# Reshaping a helical minibinder against a bacterial membrane protein

The target was an integral membrane protein from the Terrabacteria group, or possibly one domain of it: MSRGRMEAFSDGVLAIVITIMVLKLNAPKDLTLDAVKEVFPTFLAYILSFIYVGIYWANHHHLINMTDSVSGRLLWKNLHWIFWMSLIPMATEWMGLNPYKSLPALFYGIILFMCAVSYNIVQAEVIKI

The starting design was a 75-residue minibinder: PDDDIEKMQAKIAEQMAAAFAKLFKGFGDIDDDDDDDDGFIDVLAFILATFVMALMQQKFIEKLYKKKEKEKEEN

Computed backbone of the complex, before any changes:
Amino acid sequence: MSRGRMEAFSDGVLAIVITIMVLKLNAPKDLTLDAVKEVFPTFLAYILSFIYVGIYWANHHHLINMTDSVSGRLLWKNLHWIFWMSLIPMATEWMGLNPYKSLPALFYGIILFMCAVSYNIVQAEVIKI
Amino acid sequence: PDDDIEKMQAKIAEQMAAAFAKLFKGFGDIDDDDDDDDGFIDVLAFILATFVMALMQQKFIEKLYKKKEKEKEEN
């Protein structure tokens, strides 16, 4: 498999992740202040997650461009990273629906931490060469 | 030489260890029945730590990319 195909797959998954997060945003039901306040935390959680995904999207782009070849090990480590990134929409929604609750926020933090760990694993494989 | 790369890797490892410690503390502070103020602040610190890690990894990969370009120029 070429580097370009692996990058295209990863970019495609990340685009889907962002789209899922946007689709989970609900417009306020009414034009009242209470309706806006109800959806506002979800919107903030989306912004935070979008920034995080964007950082790793750029990092992944630079990282993949440092290698000319794709090994089976690299493919599986990249898939492992995509797995954790794909959980971001659910974590984002849970935290946004339950603002100021520690458990949803902790789960969100765990998912982001695992994204960082899995990215570092992919990075280590690329640098090994 | 490569001393800057190794120092950056050590800083990233330190940040990961610090984030792990914050995770452990945040997990121990969670209580569904009680006020979460201290626990929630610890969890926010953990989330912030993950963003700091992402930015540190970004600086690291940019530095590696510049090193790769410099090697090509020397050849």
């Amino acid at each position: 498999m070429s580097r370009g195909r692996m990058e295209a797959f990863s970019d495609g998954v990340l685009a889907i992740v962002i789209t899922i997060m946007v689709l989970k945003l609900n417009a306020p039901k009414d034009l009242t202040l209470d309706a806006v306040k109800e959806v506002f935390p979800t919107f903030l959680a989306y912004i935070l997650s979008f920034i995080y995904v964007g950082i790793y999207w750029a990092n992944h782009h630079h990282l993949i461009n440092m290698t000319d070849s794709v090994s089976g090990r690299l493919l599986w480590k990249n898939l492992h990273w995509i797995f954790w990134m794909s959980l971001i929409p659910m974590a984002t929604e849970w935290m946004g629906l339950n603002p100021y609750k520690s458990l949803p926020a902790l789960f969100y933090g765990i998912i982001l931490f695992m994204c960082a760990v899995s990215y570092n694993i992919v990075q280590a494989e690329v640098i090994k060469i | 030489p490569d001393d800057d790369i190794e120092k950056m890797q050590a800083k990233i490892a330190e940040q990961m260890a610090a984030a792990f410690a914050k995770l452990f503390k945040g997990f121990g502070d969670i209580d569904d029945d009680d006020d979460d103020d201290d626990g929630f602040i610890d969890v926010l610190a953990f989330i912030l730590a993950t963003f700091v890690m992402a930015l540190m990894q970004q600086k690291f990969i940019e530095k590696l990319y510049k090193k790769k370009e410099k090697e090509k120029e020397e050849n």

The site was mostly helical. It ran from a target loop around Y100, across a hydrophobic stretch including L106, I110, L112 and F113, to a more polar region around Y56, N59, H62 and Q123. The binder's second helix lay along this whole surface, while its first helix covered the flank from target S102 to N120.

All structures and outcomes here came from prediction rather than measurement, and real binding may differ. In each round, a script mutated the baseline, meaning the best design so far.

## The hydrophobic middle and its neighbors

Round 1 combined L23R, F51T and Q57N, and predicted affinity was lower. Binder L23 had rested against target I110, F51 had sat among L48, I51, Y52 and L112, and Q57 had hydrogen-bonded to Y56 and the A116 backbone. The model could not place the mutant reliably. Adding charge to an oily patch, removing a ring and shortening an amide side chain could each have contributed.

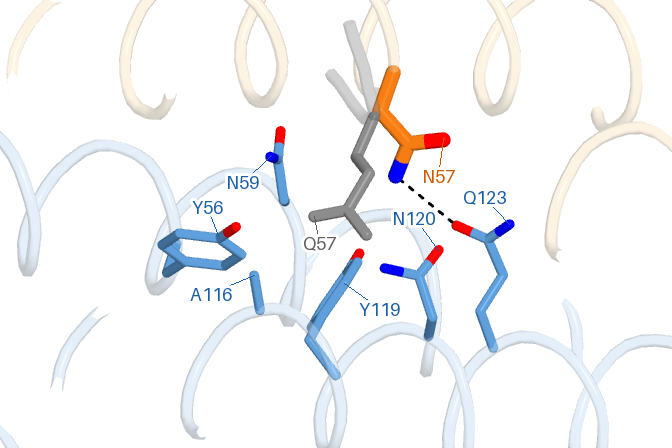
Q57N near target Y56, A116 and Y119, with the old side chain gray, the new one orange and target residues blue. Only one of the repeated predictions is pictured each time, with dashes for its possible hydrogen bonds; a bond that most other predictions lack is treated as absent in the text.

Round 2 made G26A, D36E and T50V, and the design came out far ahead in the prediction. Valine replaced threonine's hydroxyl with a methyl group, keeping target L112 and F113 and adding Y52, a plausible improvement in such nonpolar surroundings. Binder A26 newly grazed target L106, while E36 gave up a faint contact with the Y100 loop. Alanine and glutamate also favor helices, so the credit may have been shared. All three mutations entered the baseline.

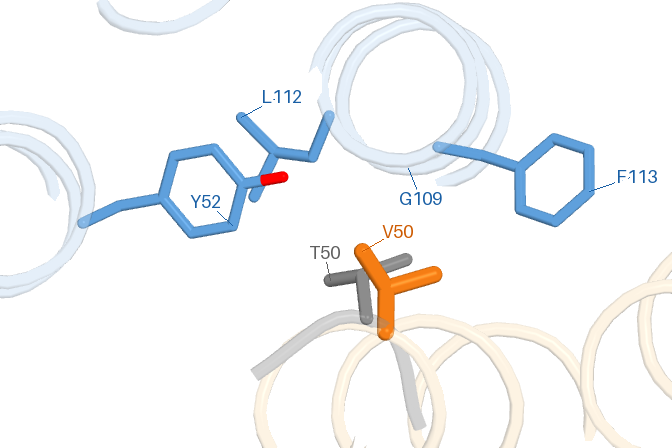
T50V among target Y52, G109, L112 and F113.

With D34S, V50S and F51Y in round 3, predicted affinity decreased. Binder S50 held only target L112, losing Y52 and F113. Binder Y51 kept the old ring's neighbors and added hydrogen bonds to target Y108 and the L48 backbone, while position 34 stayed off the interface. The new bonds may have been too little to repay the lost packing.

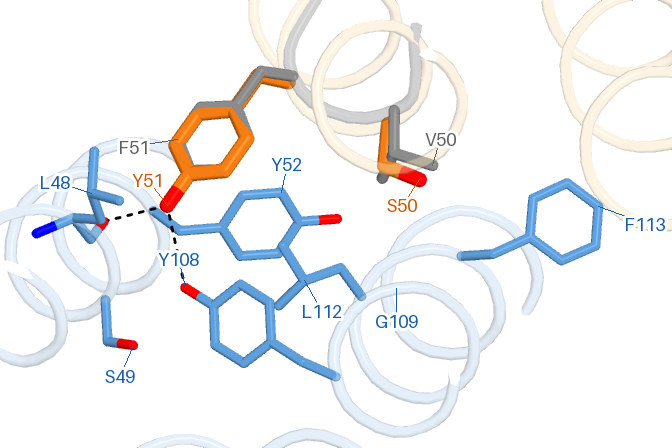
F51Y and V50S with target L48, Y52, Y108, L112 and F113.

Round 4 tried F51L, Q57R and F60Y, leaving the design far less likely to bind, by the model. No dependable binding arrangement emerged. The mutations removed the ring beside target L48, Y52 and L112, put a long cation where glutamine had bonded to target Y56, and added a hydroxyl near target Q123 and I127. Their effects could not be separated.

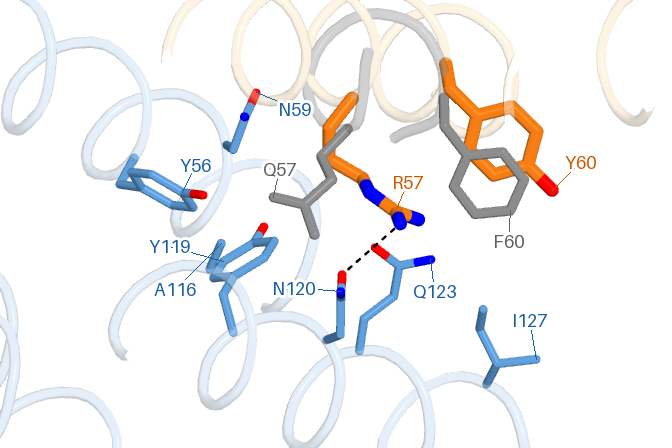
Q57R and F60Y near target Y56, A116, Q123 and I127.

In round 5, L23V, D34T and I47L lowered predicted affinity sharply. The shorter binder V23 no longer reached target I110, and position 47 traded target A105 for Y108. Binder position 34 again made no lasting contact. Both interface residues stayed hydrophobic, which suggests that reach and branching mattered too.

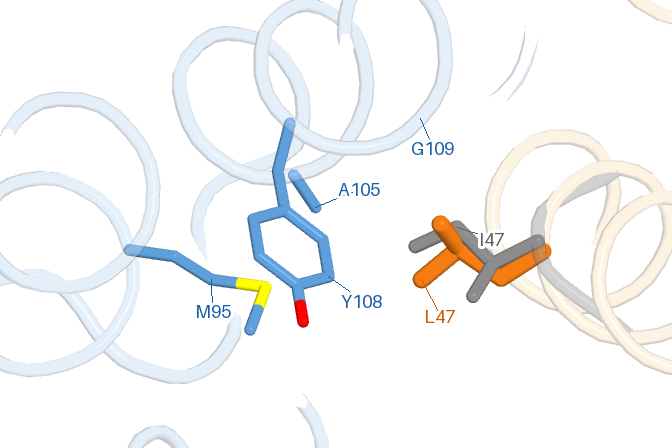
I47L beside target M95, A105, Y108 and G109.

Round 6 introduced F27L, F40I and F51M, and predicted affinity was essentially unchanged. Binder L27 met target L106 more fully than phenylalanine had. Binder I40 leaned on target S102 but lost Y100, K101 and the backbone hydrogen bond, while M51 kept target L48 and Y52 without L112. Gains and losses may have cancelled, and the round 2 baseline stayed.

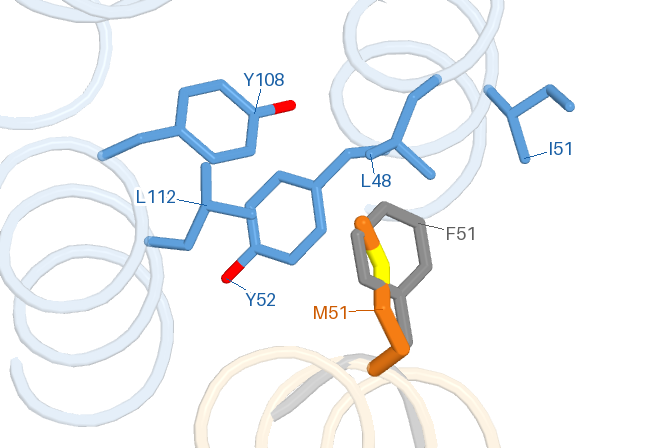
F51M with target L48, I51, Y52 and L112.

## The polar region and the packing around it

After A19G, A54N and I61V in round 7, the modelled interface deteriorated badly. Binder A19 had touched target F113, A54 had fitted against Y52 and Y56, and I61 against N59, H62 and L63. The mutant's placement was uncertain. Glycine may have loosened the first helix, asparagine crowded the tyrosines, or valine left a gap.

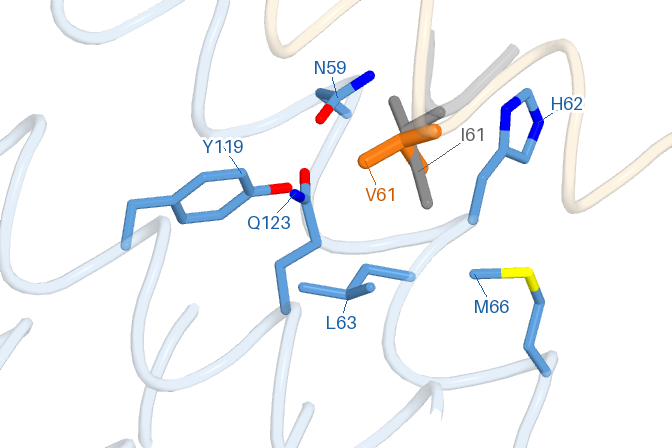
I61V near target N59, H62, L63 and M66.

Round 8 brought V50L, L64V and K68I, and the design came out behind in the prediction. Binder L50 exchanged target Y52 for G109, and binder M16 and A19 lost target F113, as though the larger residue had nudged the first helix away. Binder V64 and I68 still touched target M66, but the I127 contact and the hydrogen bond to the M66 backbone were gone.

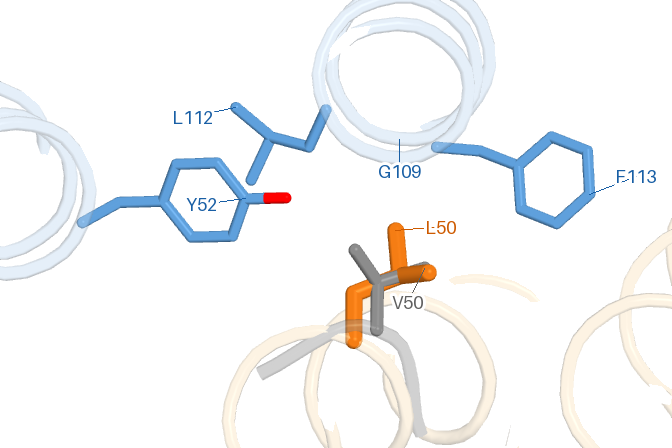
V50L among target Y52, G109, L112 and F113.

Round 9 combined F40I, I47A and I61S, with a large decrease in predicted affinity. Binder I40 kept its backbone bond to target S102 but left Y100 and K101. Binder A47 fell short of target A105, and S61 only skimmed N59, H62 and L63, where isoleucine had nestled. Shrinking side chains all along the helix probably removed too much buried surface.

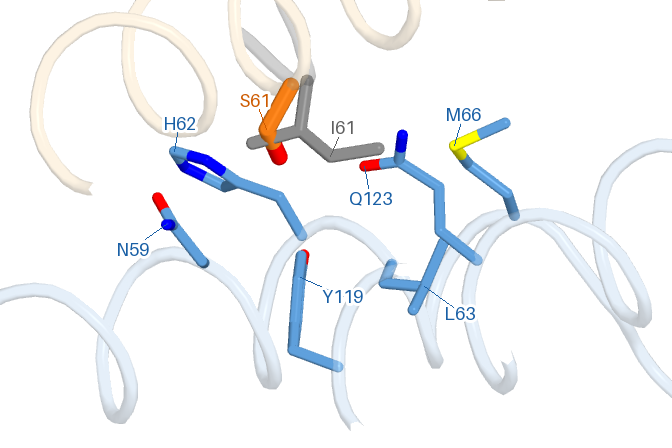
I61S with target N59, H62, L63, Y119 and Q123.

In round 10, M16R, D34W and L64F put the design far behind in the prediction. Binder M16 had covered target F113, V117 and N120, L64 had spanned M66 and I127, and D34 had no regular partner. With no trustworthy model of the new complex, charge at position 16 and bulk at 64 were only possible explanations.

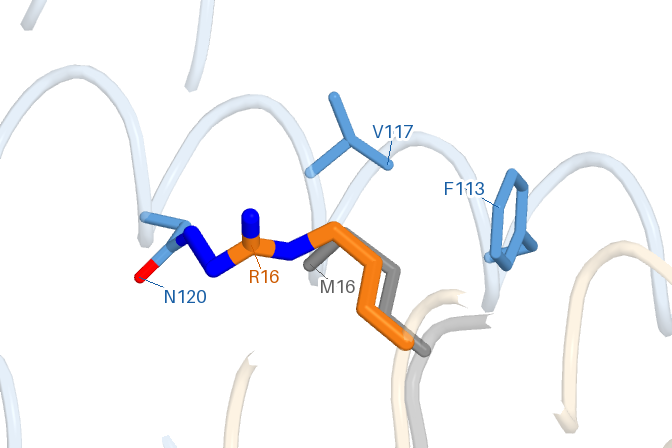
M16R beside target F113, V117 and N120.

Round 11 paired Q58L with I61T, and predicted affinity was lower. Binder L58 touched target I55 and N59, just as glutamine had. Binder T61 kept isoleucine's neighbors and added hydrogen bonds to target N59, Y119 and Q123, so the contacts alone did not explain the decline. Burying a hydroxyl costs it its bonds to water, which new partners do not always repay.

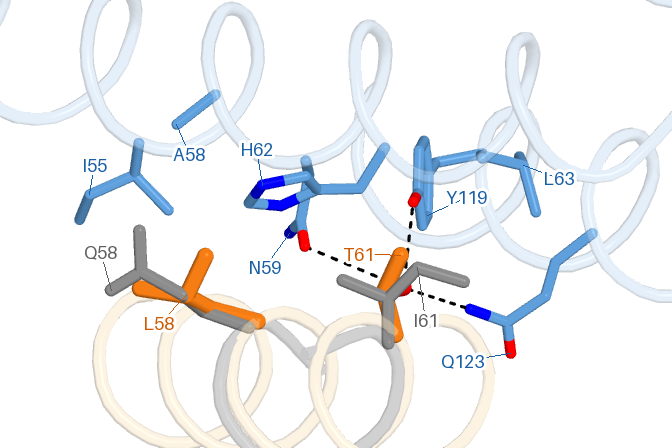
I61T and Q58L with target I55, N59, H62, Y119 and Q123.

## The two ends of the second helix

Round 12 made G39V, E62L and Y65E, and the modelled interface improved. Binder V39 and L62 turned glancing contacts into closer packing with target S102 and H62, respectively. Binder E65 stayed against target H62 and added a hydrogen bond, a natural pairing of carboxylate and histidine. Binder Q58 also gained a bond to target N59, although I30 lost S102 and L106. Better enclosure of the histidine may have helped, and all three mutations were carried forward.

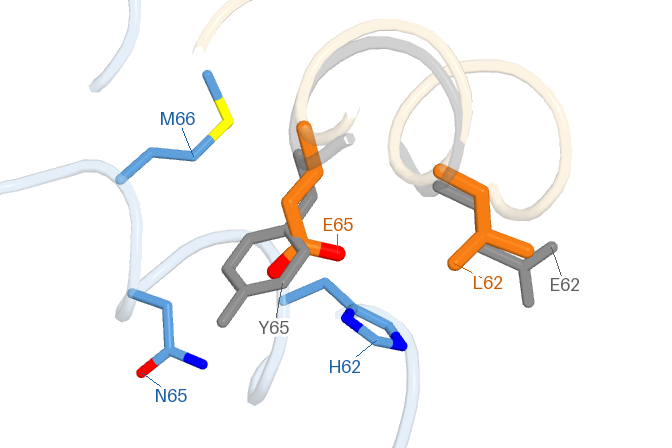
Y65E and E62L around target H62, N65 and M66.

With F40L and L64V in round 13, predicted affinity increased. Binder L40 kept target Y100 but gave up K101, A105 and the backbone bond to S102. Binder V64 kept target M66 and released I127, while I61 gained M66. Mostly lost contacts did not readily explain the gain, though smaller residues may have let the helix settle. This design became the baseline.

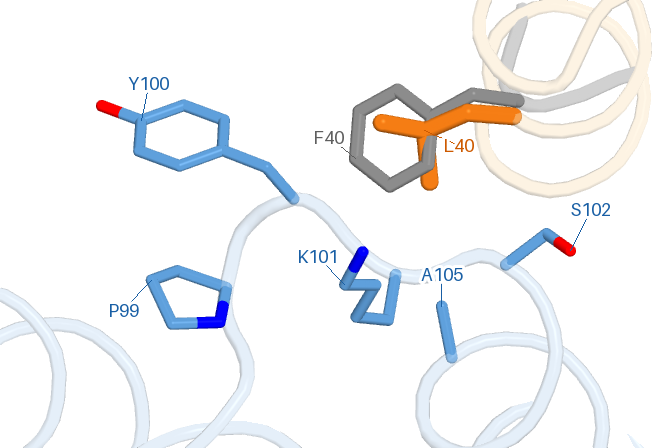
F40L beside target Y100, K101, S102 and A105.

Round 14 tried M16F, F60Y and V64A, and predicted affinity was much lower. Binder F16 touched only target F113, where methionine had also reached V117 and N120. Binder Y60 and A64 retained target Q123 and M66, respectively, although alanine offered far less surface to bury. A poorly fitting ring at 16 and thinner packing at 64 were both plausible causes.

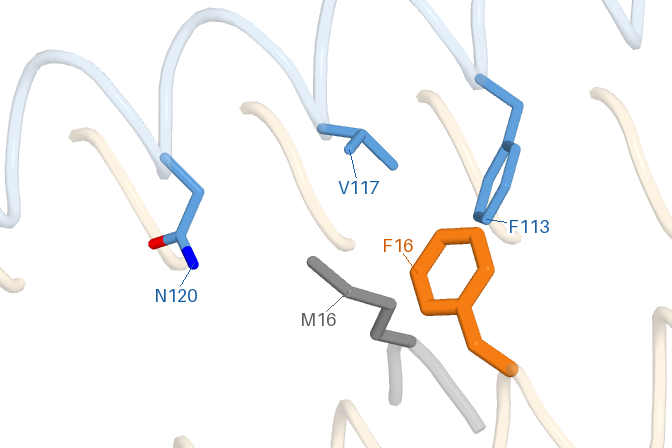
M16F near target F113, V117 and N120.

## The first helix and the flanks of the site

In round 15, M16Y, F46L and K68Y made the design less likely to bind, by the model. Binder Y16 left target F113 and hydrogen-bonded to the A116 backbone, while binder Q57 lost its own bond there. Binder L46 kept target G109 but lost I110 and F113. Binder Y68 swapped lysine's bond to the target M66 backbone for one to target D68. Reduced hydrophobic coverage may have outweighed the new contacts.

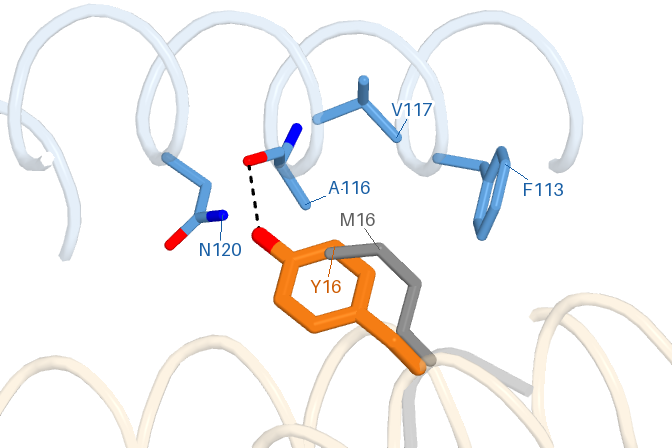
M16Y with target F113, A116, V117 and N120.

Round 16 introduced F20Y, L40E and I47T, and the modelled interface deteriorated. Binder Y20 still met target F113. Binder E40 made a backbone bond to target S102 but lost Y100, and T47 kept target Y108 without A105. Nearby, binder E36 lost the hydrogen bonds it had by then formed with target S102. The added polarity seemed a poor substitute for aliphatic packing.

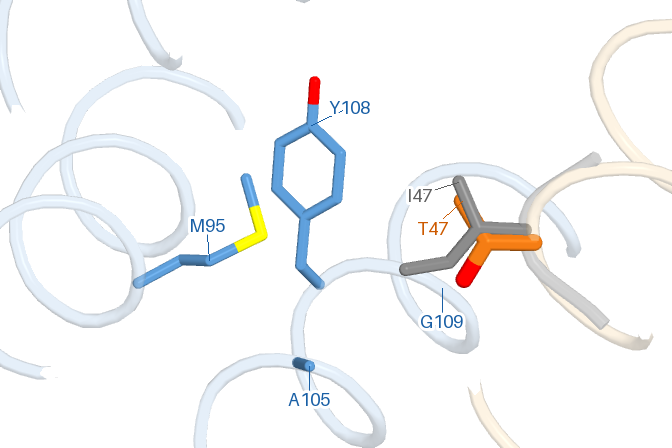
I47T among target M95, A105, Y108 and G109.

Round 17 combined L23W, E36S and V64Y, and the design came out behind in the prediction. Both rings reached further, with binder W23 adding target L106 to I110, and Y64 adding target I127 to M66. However, binder S36 lost glutamate's hydrogen bonds to target S102, and I61 lost target N59 and M66. The extra reach may have come at the expense of better interactions.

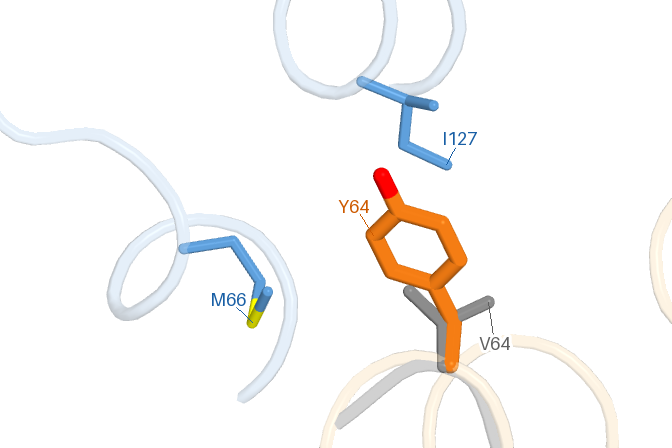
V64Y beside target M66 and I127.

Round 18 applied M16F and F60Y, and predicted affinity decreased. Binder F16 kept methionine's partners and added target A116, while Y60 added target I127. Binder Q57 again lost its bond to the A116 backbone, perhaps disturbed by the ring at 16. Round 14 differed only by V64A and fared worse still, suggesting that alanine at 64 carried its own cost in that setting.

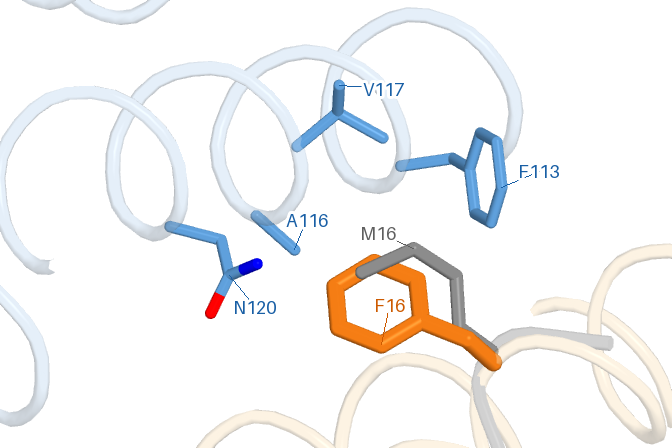
M16F with target F113, A116, V117 and N120.

With V43T, Q58F and I61T in round 19, predicted affinity was lower. Binder T43 kept target A105 and L106 but brought a hydroxyl to that nonpolar patch. Binder F58 spread over target A58, N59 and H62, sacrificing glutamine's hydrogen bond. Binder T61 bonded to target N59 and Q123 but lost M66, and Q57 no longer lay against target Y56 and Y119. As in round 11, threonine's new bonds apparently did not compensate.

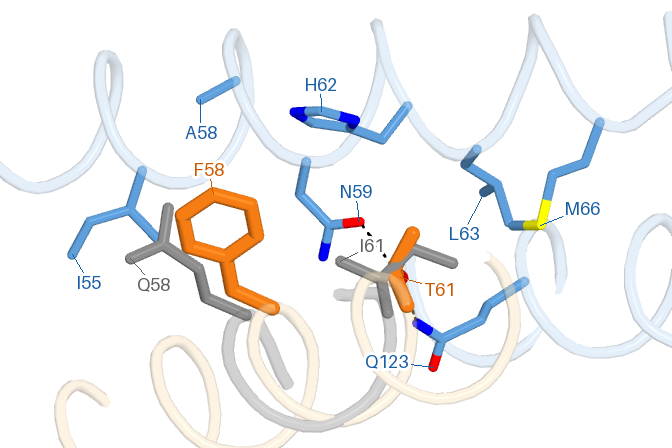
I61T and Q58F near target A58, N59, H62, M66 and Q123.

## What this target wants from a binder

The best design came from round 13 and finished far ahead of the start in the prediction, with a confidently modelled interface. It carried G26A, D36E, G39V, F40L, T50V, E62L, L64V and Y65E.

Its sequence was: PDDDIEKMQAKIAEQMAAAFAKLFKAFGDIDDDDDEDDVLIDVLAFILAVFVMALMQQKFILKVEKKKEKEKEEN

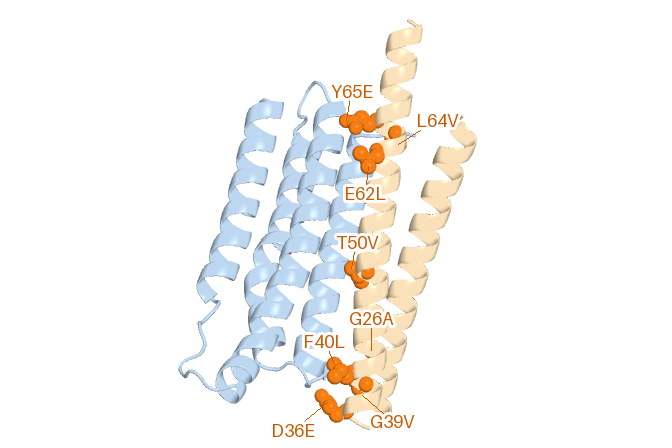
The final complex, with the target pale blue, the binder pale orange and side chains that differ from the start as orange spheres.

Because mutations came in groups, preferences at single positions remain inferences. The predictions favored a closely fitted hydrophobic center, with binder V43, F46, I47, V50 and F51 covering target Y52 and the face from A105 to F113. Valine at 50 appeared to suit it better than threonine, serine or leucine. On the first helix, flexible M16, small A19, F20 and L23 completed the cover over target I110, F113 and V117.

In the polar region, the predictions favored binder Q57 bonding to target Y56 and the A116 backbone, Q58 to N59, and K68 to the M66 backbone. Hydrophobic I61 sat among them, with binder L62 and E65 around target H62. Toward the ends, moderate aliphatic side chains did well at binder positions 39, 40 and 64, alongside E36 reaching target S102.

The model tended to disfavor designs with polar groups in the hydrophobic center, rings or arginine at binder position 16, or smaller residues at 47 and 61. Extra hydrogen bonds or broader contact did not reliably raise predicted affinity, particularly when existing packing or bonds were lost in exchange.